# Reshaping a minibinder for an archaeal GIY-YIG protein

Our target is a GIY-YIG domain-containing protein from Archaeoglobales.

Target sequence: MGKKWMKREPLSKKYIDEVPNIPGVYEILDSRFNTIYAGKSNLRDRLMGGEFKEARYFRVRFMPPKAAEKVENKIIRKKNPKYNLRDW

Starting binder: MSEELERAIKIAEEALKAKNKGDKKKVERKKKENEELSKKDPEANKRAMKWVLKIEDDDEDDDDITDTDTARFIVKQALMQSIKERLAAQ

Co-folded model of the target and the binder:
Amino acid sequence: MGKKWMKREPLSKKYIDEVPNIPGVYEILDSRFNTIYAGKSNLRDRLMGGEFKEARYFRVRFMPPKAAEKVENKIIRKKNPKYNLRDW
Amino acid sequence: MSEELERAIKIAEEALKAKNKGDKKKVERKKKENEELSKKDPEANKRAMKWVLKIEDDDEDDDDITDTDTARFIVKQALMQSIKERLAAQ
Repeated sequence: MGKKWMKREPLSKKYIDEVPNIPGVYEILDSRFNTIYAGKSNLRDRLMGGEFKEARYFRVRFMPPKAAEKVENKIIRKKNPKYNLRDW
Repeated sequence: MSEELERAIKIAEEALKAKNKGDKKKVERKKKENEELSKKDPEANKRAMKWVLKIEDDDEDDDDITDTDTARFIVKQALMQSIKERLAAQ
């Protein structure tokens, strides 16, 4: 019903600078658009700190912090991104 | 919530509905209304609208958060930040 992700963008300073530094969730994607990391919090600050070699794109959803925590957990459980820790 | 914030939220919600229906003329009209809304920081309103109109139409998510909820949050955060910045500059 509702669609909430922004269109993915290249992971570079040019595109990151345009992201509002407000709460939400983000995904880091590789060249084939696989989710390799999921995170939350103030989005521009978090995106500026990226350091994964395979990282090529990002996408964001804006939402209040408590909602962001729930959504981040669902992404990690559902997609099992290679750079997030998880329970066995 | 201030009258300006409520007005900006309504305009953004109407613009998003128009975008989802493919009504490009109404989207442009709502963008113009949004730009005219704030005399003190029209760029904050413009940036908020830019991000509202980037909300993708896909079915990936399985949560209760709607595109309308997302639009409301974007506008609220952008305008509240603009107000804080103007007050700090006094």

Every structure and outcome here is a computed prediction, and nothing has been measured in an assay.

## Mutant 1

We begin by changing the binder's Trp51 to Asp, Glu60 to Asp and Asp61 to Trp. Predicted affinity is far lower, with no reliable binding pose. In the baseline, our best design so far, Trp51 of helix 3 lies against the target's Met6, Glu18, Val19, Pro20 and Phe62. A small, charged aspartate probably cannot cover that largely oily patch. The loop substitutions also disturb salt bridges to target Arg59, Lys79 and Arg61, so we cannot assign blame.

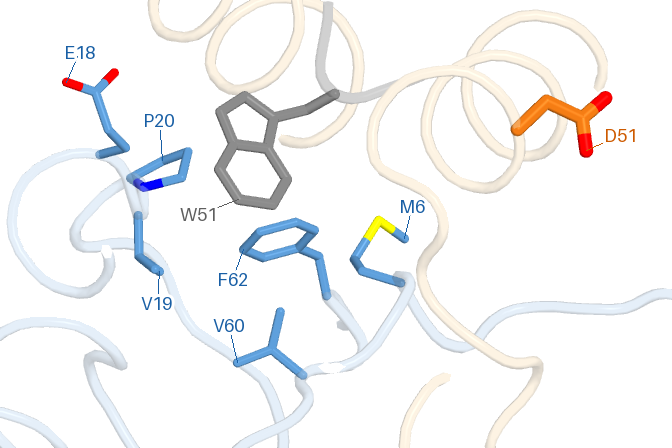
Trp51 to Asp, overlaid on the baseline pose near target Met6, Pro20 and Phe62, with the old side chain gray, the new one orange and target residues blue. Dashes in these pictures mark polar contacts in a single prediction; the text follows the consensus of the predictions, so the two can differ.

## Mutant 2

Next come Asp61 to Ser in the loop and Ile74 to Ala in helix 4. The mutant ranks far lower and has no dependable pose. Serine cannot reproduce the salt bridge to target Arg61, and alanine removes most of the side chain resting on target Phe62. Either loss could matter.

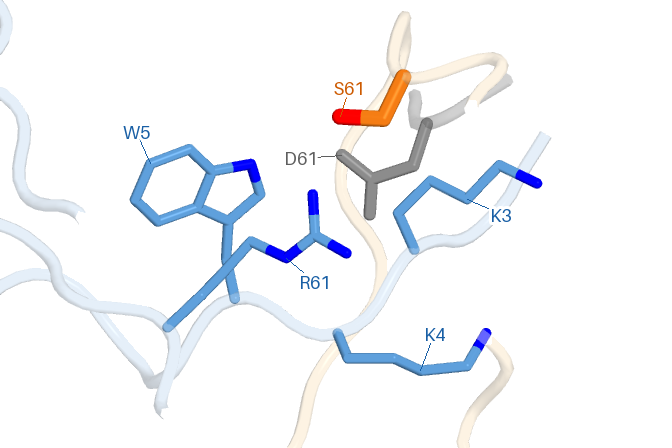
Asp61 to Ser, with target Lys3, Lys4, Trp5 and Arg61.

## Mutant 3

Now we change Ile55 to Met and Asp61 to Ala, both in the loop. The modelled interface improves, and this becomes the baseline. Flexible Met55 keeps isoleucine's contacts with target Lys4 and Met6, though not Lys3. Ala61 meets that Lys3, giving up aspartate's bonds to target Trp5 and Arg61, while binder Asp62 gains a hydrogen bond involving the backbone with target Lys74.

We cannot divide the credit, but Asp61 appears dispensable, which casts suspicion on Ala74 in the previous mutant.

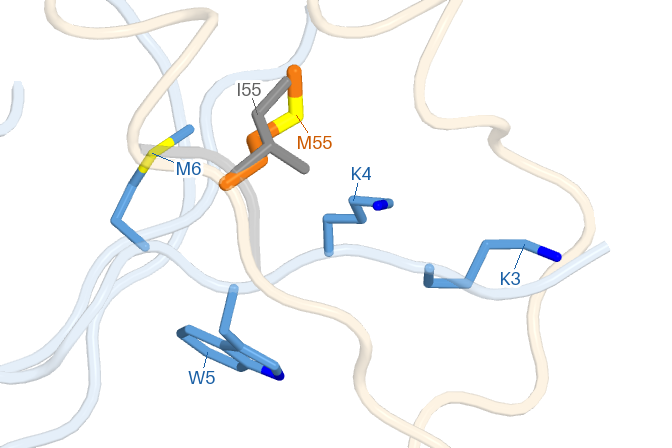
Ile55 to Met, with target Lys3, Lys4, Trp5 and Met6.

## Mutant 4

Here we combine Asn20 to Ala in helix 1, Lys54 to Arg in helix 3, Ile65 to Thr in the loop and Ile74 to Leu in helix 4. The result is a large predicted loss. Ala20 drops a hydrogen bond to target Lys4, and Arg54, although still positive, loses the salt bridge to target Glu9. Smaller, more polar Thr65 leaves target Lys3 and Met63. Only Leu74 retains its partner, target Phe62, so the damage may be cumulative.

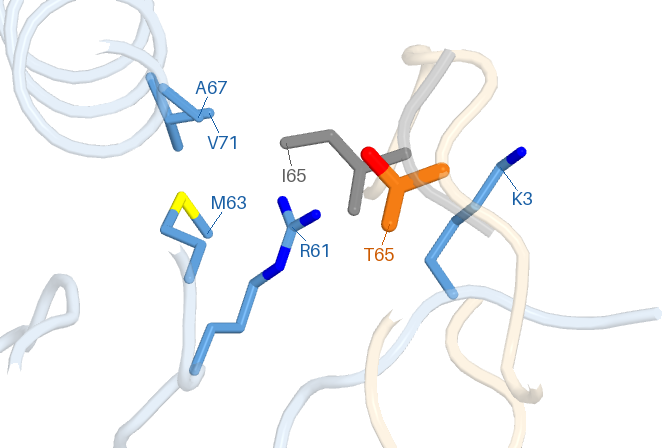
Ile65 to Thr, with target Lys3, Arg61 and Met63.

## Mutant 5

Take Trp51 to Tyr, Asp63 to Ser, Asp67 to Gly and Phe73 to Leu. Together they are expected to hurt badly, and no convincing pose emerges. Trp51 shrinks, as does Phe73 of helix 4, which spans the target's Ile22, Pro23, Phe62, Met63 and Pro64. We also remove the charges pairing binder Asp63 with target Arg61 and binder Asp67 with target Lys4. This tells us little about tyrosine alone.

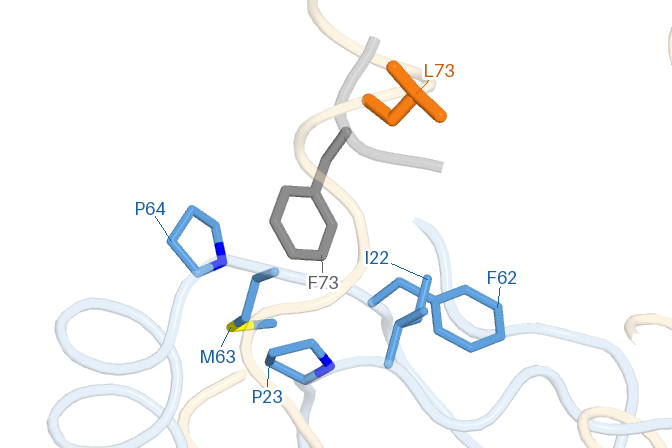
Phe73 to Leu, overlaid on the baseline pose near target Pro23, Phe62, Met63 and Pro64.

## Mutant 6

We turn to Asp57 to Tyr and Glu60 to Lys in the loop, with Thr70 to Asp in helix 4. Predicted affinity is much lower, without a trustworthy pose. Asp57 had paired with target Lys4, and Glu60 with target Arg59 and Lys79, pairings neither replacement can make. Thr70 only grazed target Met6 and Phe62, but a charge beside those hydrophobic residues could be costly.

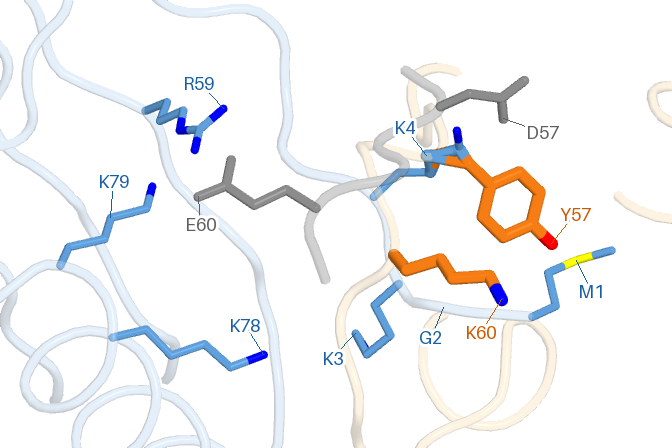
Asp57 to Tyr and Glu60 to Lys, with target Lys3, Lys4, Arg59 and Lys79.

## Mutant 7

What about Lys50 to Arg in helix 3, with Met55 to Tyr and Ala61 to Gln in the loop? The modelled interface deteriorates. Gln61 still meets target Lys3, and Tyr55 extends its reach to target Trp5, Arg61 and the backbone of Phe62. But Arg50 loses the salt bridge to target Glu18, and binder Trp51 slips off target Met6, Glu18 and Val19. Perhaps the bulky tyrosine makes its new contacts at the tryptophan's expense.

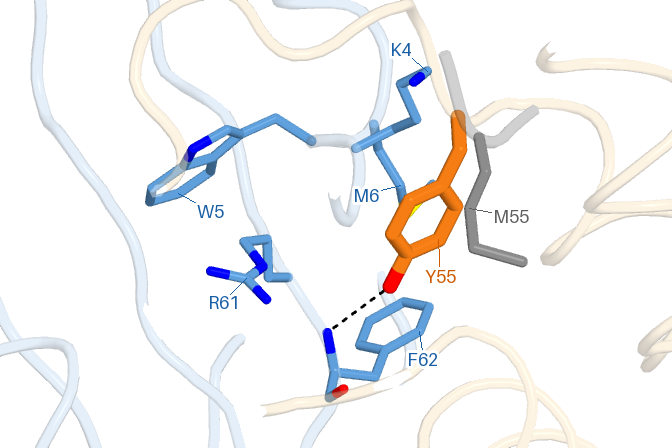
Met55 to Tyr, with target Lys4, Trp5, Met6, Arg61 and Phe62.

## Mutant 8

This mutant carries Trp51 to Glu, Ile65 to Asn and Gln77 to Phe. It ranks far lower, and its placement is uncertain. Glutamate would bring negative charge to the hydrophobic patch beside target Glu18, while asparagine removes the loop's nonpolar contact with target Met63. Those plausible costs obscure any effect of Phe77, in helix 4, where glutamine touched target Ile22.

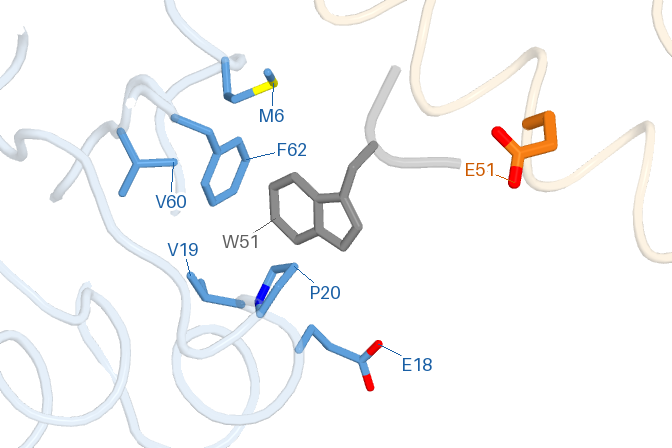
Trp51 to Glu, overlaid on the baseline pose near target Met6, Glu18, Pro20 and Phe62.

## Mutant 9

We now try Ala61 to Asp in the loop, with Gln77 to Met and Ala78 to Leu in helix 4. This brings a predicted gain, and all three enter the baseline. The restored Asp61 touches target Lys4 instead of Lys3. Met77 keeps the contact with target Ile22 using a greasier side chain, and Leu78 reaches target Pro20 and Ile22, where alanine made no lasting contact.

Binder Arg47 also meets target Pro20, although it approaches the like-charged target Arg44. Wider hydrophobic coverage is a reasonable explanation, but no substitution is tested alone.

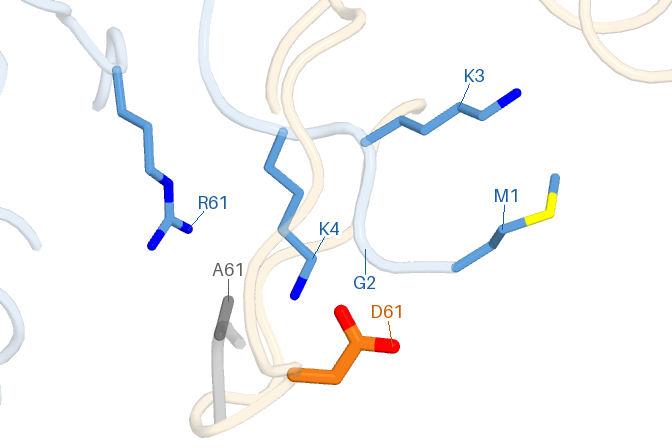
Ala61 to Asp, with target Lys3, Lys4 and Arg61.

## Mutant 10

Next are Lys30 to Leu in helix 2 and Glu56 to Phe in the loop. Predicted affinity is far lower, and the pose becomes unreliable. Lys30 had no regular partner on the target, and Glu56 bonded to target Trp5 through its backbone, which phenylalanine could also do. The contacts do not explain this result.

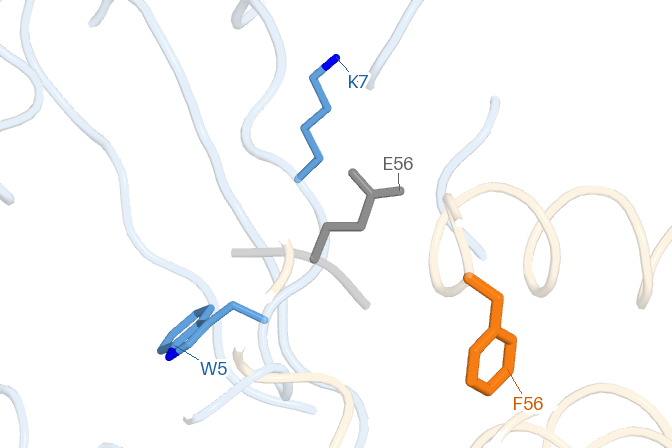
Glu56 to Phe, overlaid on the baseline pose near target Trp5 and Lys7.

## Mutant 11

Consider Asp63 to Glu in the loop and Phe73 to Ser in helix 4. The pair is expected to hurt. Glu63 keeps the charge yet loses the salt bridges to target Lys4 and Arg61, suggesting that length matters. Little Ser73 leaves target Pro23 and Phe62 and only brushes Met63 and Pro64.

Binder Met77 picks up target Pro23, and binder Asp62 picks up target Arg61. However, binder Lys50 and Lys54 lose their salt bridges, so the disturbance spreads.

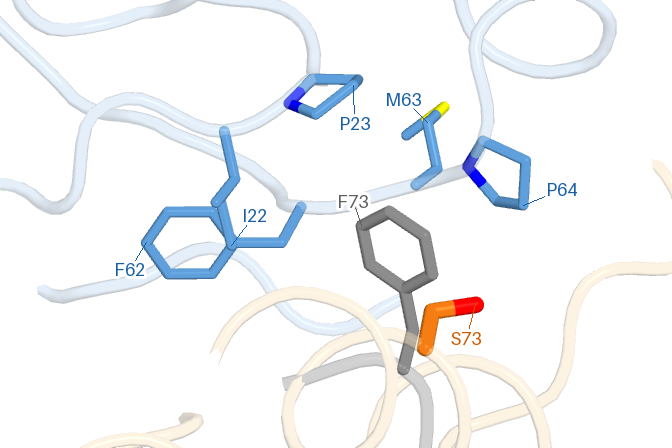
Phe73 to Ser, with target Pro23, Phe62, Met63 and Pro64.

## Mutant 12

Here Pro42 to Gly, in helix 3, accompanies Glu56 to Phe. The ranking is essentially unchanged, so the baseline stays. Position 42 remains off the interface. Phe56 preserves the backbone bond to target Trp5 and leans against target Lys7. Phenylalanine can evidently be accommodated, which points toward Leu30, or that particular combination, as the trouble in mutant 10.

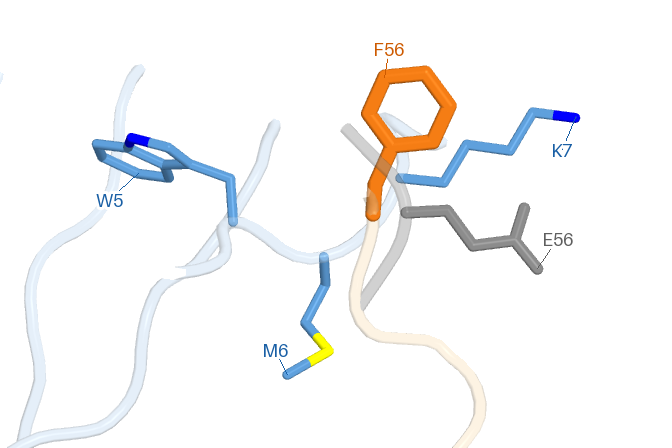
Glu56 to Phe, with target Trp5, Met6 and Lys7.

## Mutant 13

We combine Glu56 to Phe with Asn34 to Ser in helix 2 and Glu85 to Lys in helix 4. Predicted affinity holds about level, and none is carried forward. Positions 34 and 85 do not engage the target before or after. Phe56 again contacts target Trp5 and Lys7, with no apparent benefit from the added ring.

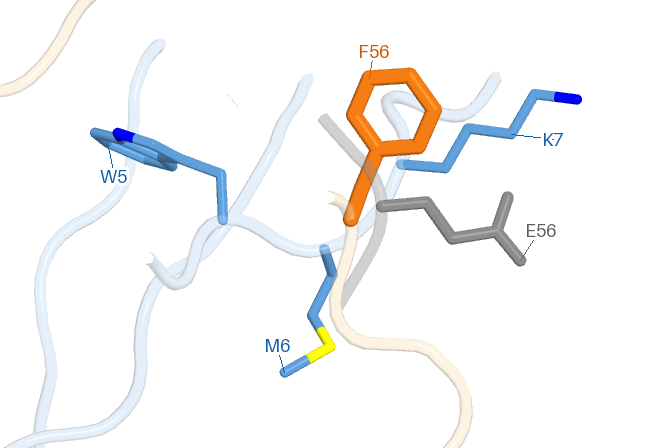
Glu56 to Phe, alongside target Trp5, Met6 and Lys7.

## Mutant 14

Now take Glu6 to Lys in helix 1, Asn34 to Ser, Glu56 to Phe and Glu60 to Lys. The mutant ranks higher and becomes the baseline. Phe56 makes its familiar contacts with target Trp5 and Lys7, while Lys6, Ser34 and Lys60 make no persistent ones. By this stage Glu60 only skims target Lys78, so replacing it sacrifices no salt bridge, unlike in mutant 6.

Ser34 and Phe56 brought no gain in mutant 13, hinting that one or both charge reversals matter. Direct contacts do not tell us why.

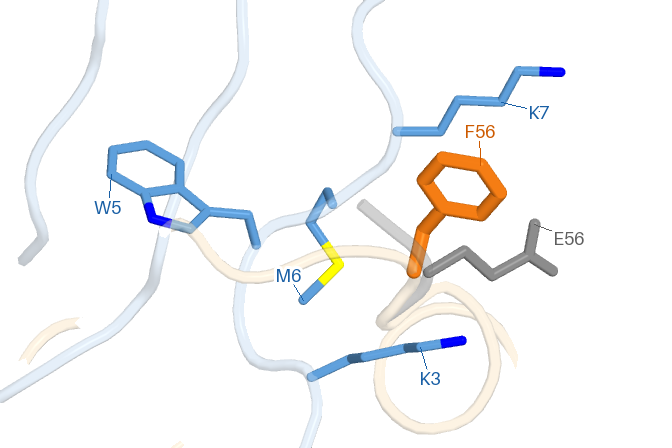
Glu56 to Phe, with target Lys3, Trp5, Met6 and Lys7.

## Mutant 15

Our next substitutions are Trp51 to Asn, Asp57 to Gln and Asp58 to Met. We get a large predicted loss and no credible pose. Asparagine is neutral, but probably too small and polar for the patch around target Pro20 and Phe62. In the loop, Asp57 had made backbone bonds to target Lys4 and Trp5, and Asp58 lightly touched target Gly2 and Lys3. Removing their charges beside these lysines may add to the cost.

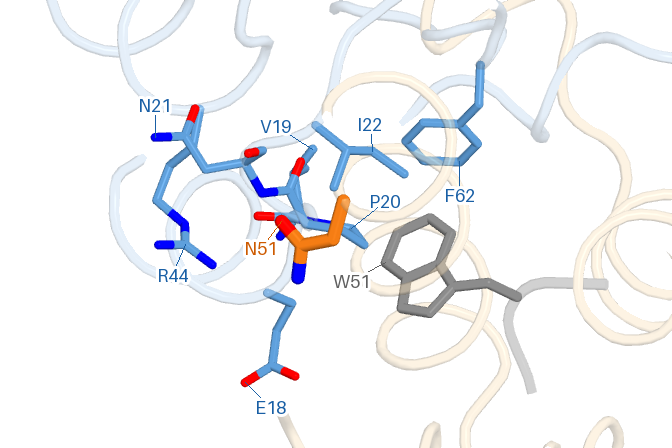
Trp51 to Asn, overlaid on the baseline pose near target Glu18, Val19, Pro20 and Phe62.

## Mutant 16

We change Thr66 to Ile in the loop and Gln81 to Tyr in helix 4. The mutant ranks much lower, with no well-defined pose. Thr66 rested against target Met1, and Gln81 sat at the fringe of target Asn21 and Ile22. Isoleucine might unsettle the start of helix 4, or tyrosine might crowd the rim, but such modest contacts do not account for so large an effect.

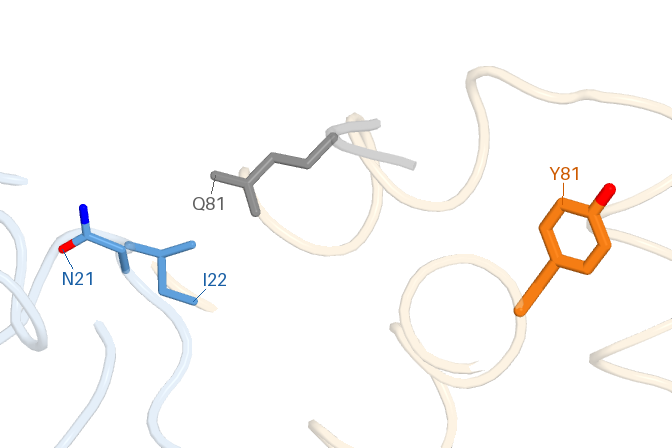
Gln81 to Tyr, overlaid on the baseline pose near target Asn21 and Ile22.

## Mutant 17

Here both substitutions are in the loop: Phe56 to Tyr and Asp63 to Thr. The modelled interface deteriorates. Tyr56 keeps phenylalanine's contacts with target Trp5 and Lys7. Uncharged Thr63 loses the salt bridges to target Lys4 and Arg61 and merely grazes target Lys74, making it the likelier cause.

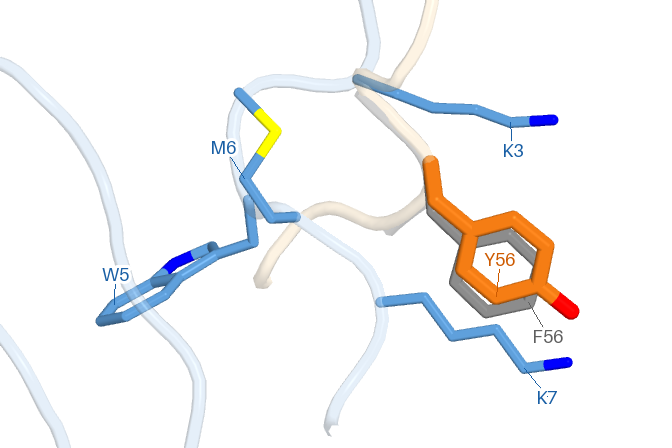
Phe56 to Tyr, with target Lys3, Trp5, Met6 and Lys7.

## What the predictions favor

The best design is mutant 14, which ranks far higher than the start and has a confidently modelled interface. It carries Glu6 to Lys, Asn34 to Ser, Ile55 to Met, Glu56 to Phe, Glu60 to Lys, Gln77 to Met and Ala78 to Leu.

Final binder: MSEELKRAIKIAEEALKAKNKGDKKKVERKKKESEELSKKDPEANKRAMKWVLKMFDDDKDDDDITDTDTARFIVKMLLMQSIKERLAAQ

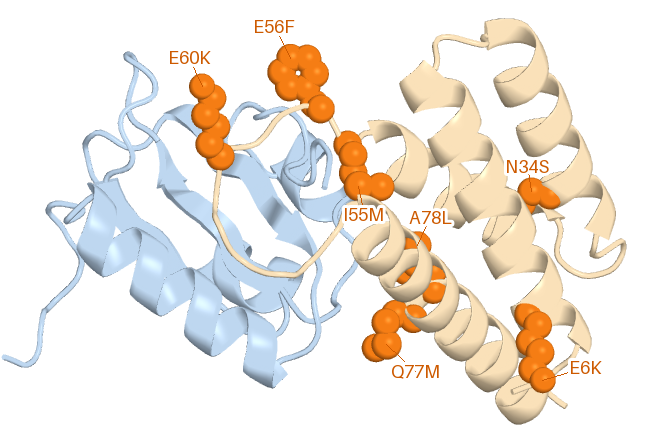
The final complex, with the target pale blue, the binder pale orange and side chains that differ from the start as orange spheres.

Because substitutions came in groups, the lessons are inferences. The predictions favor large hydrophobic side chains over the target's Met6, Pro20, Ile22, Pro23 and Phe62. On the binder, that means Trp51 and Phe73, supported by Met55, Ile74, Met77 and Leu78, with Ile65 against target Met63.

Around that core, they favor an acidic binder loop. Asp63 pairs with target Lys4 and Arg61, Asp61 with target Arg61, Asp62 with target Lys74, and Asp59 with target Arg59 and Lys79. Binder positions 56 and 57 supply backbone bonds to target Trp5, and position 56 accepts glutamate or phenylalanine. Binder Lys50 and Lys54 meet the target's Glu18 and Glu9.

The modelled results argue against shrinking the binder's aromatic anchors, making its hydrophobic contacts polar, or replacing Asp63. They also warn against assuming that matching charge is enough: arginine at 50 or 54 and glutamate at 63 each lose the salt bridging of the original residue.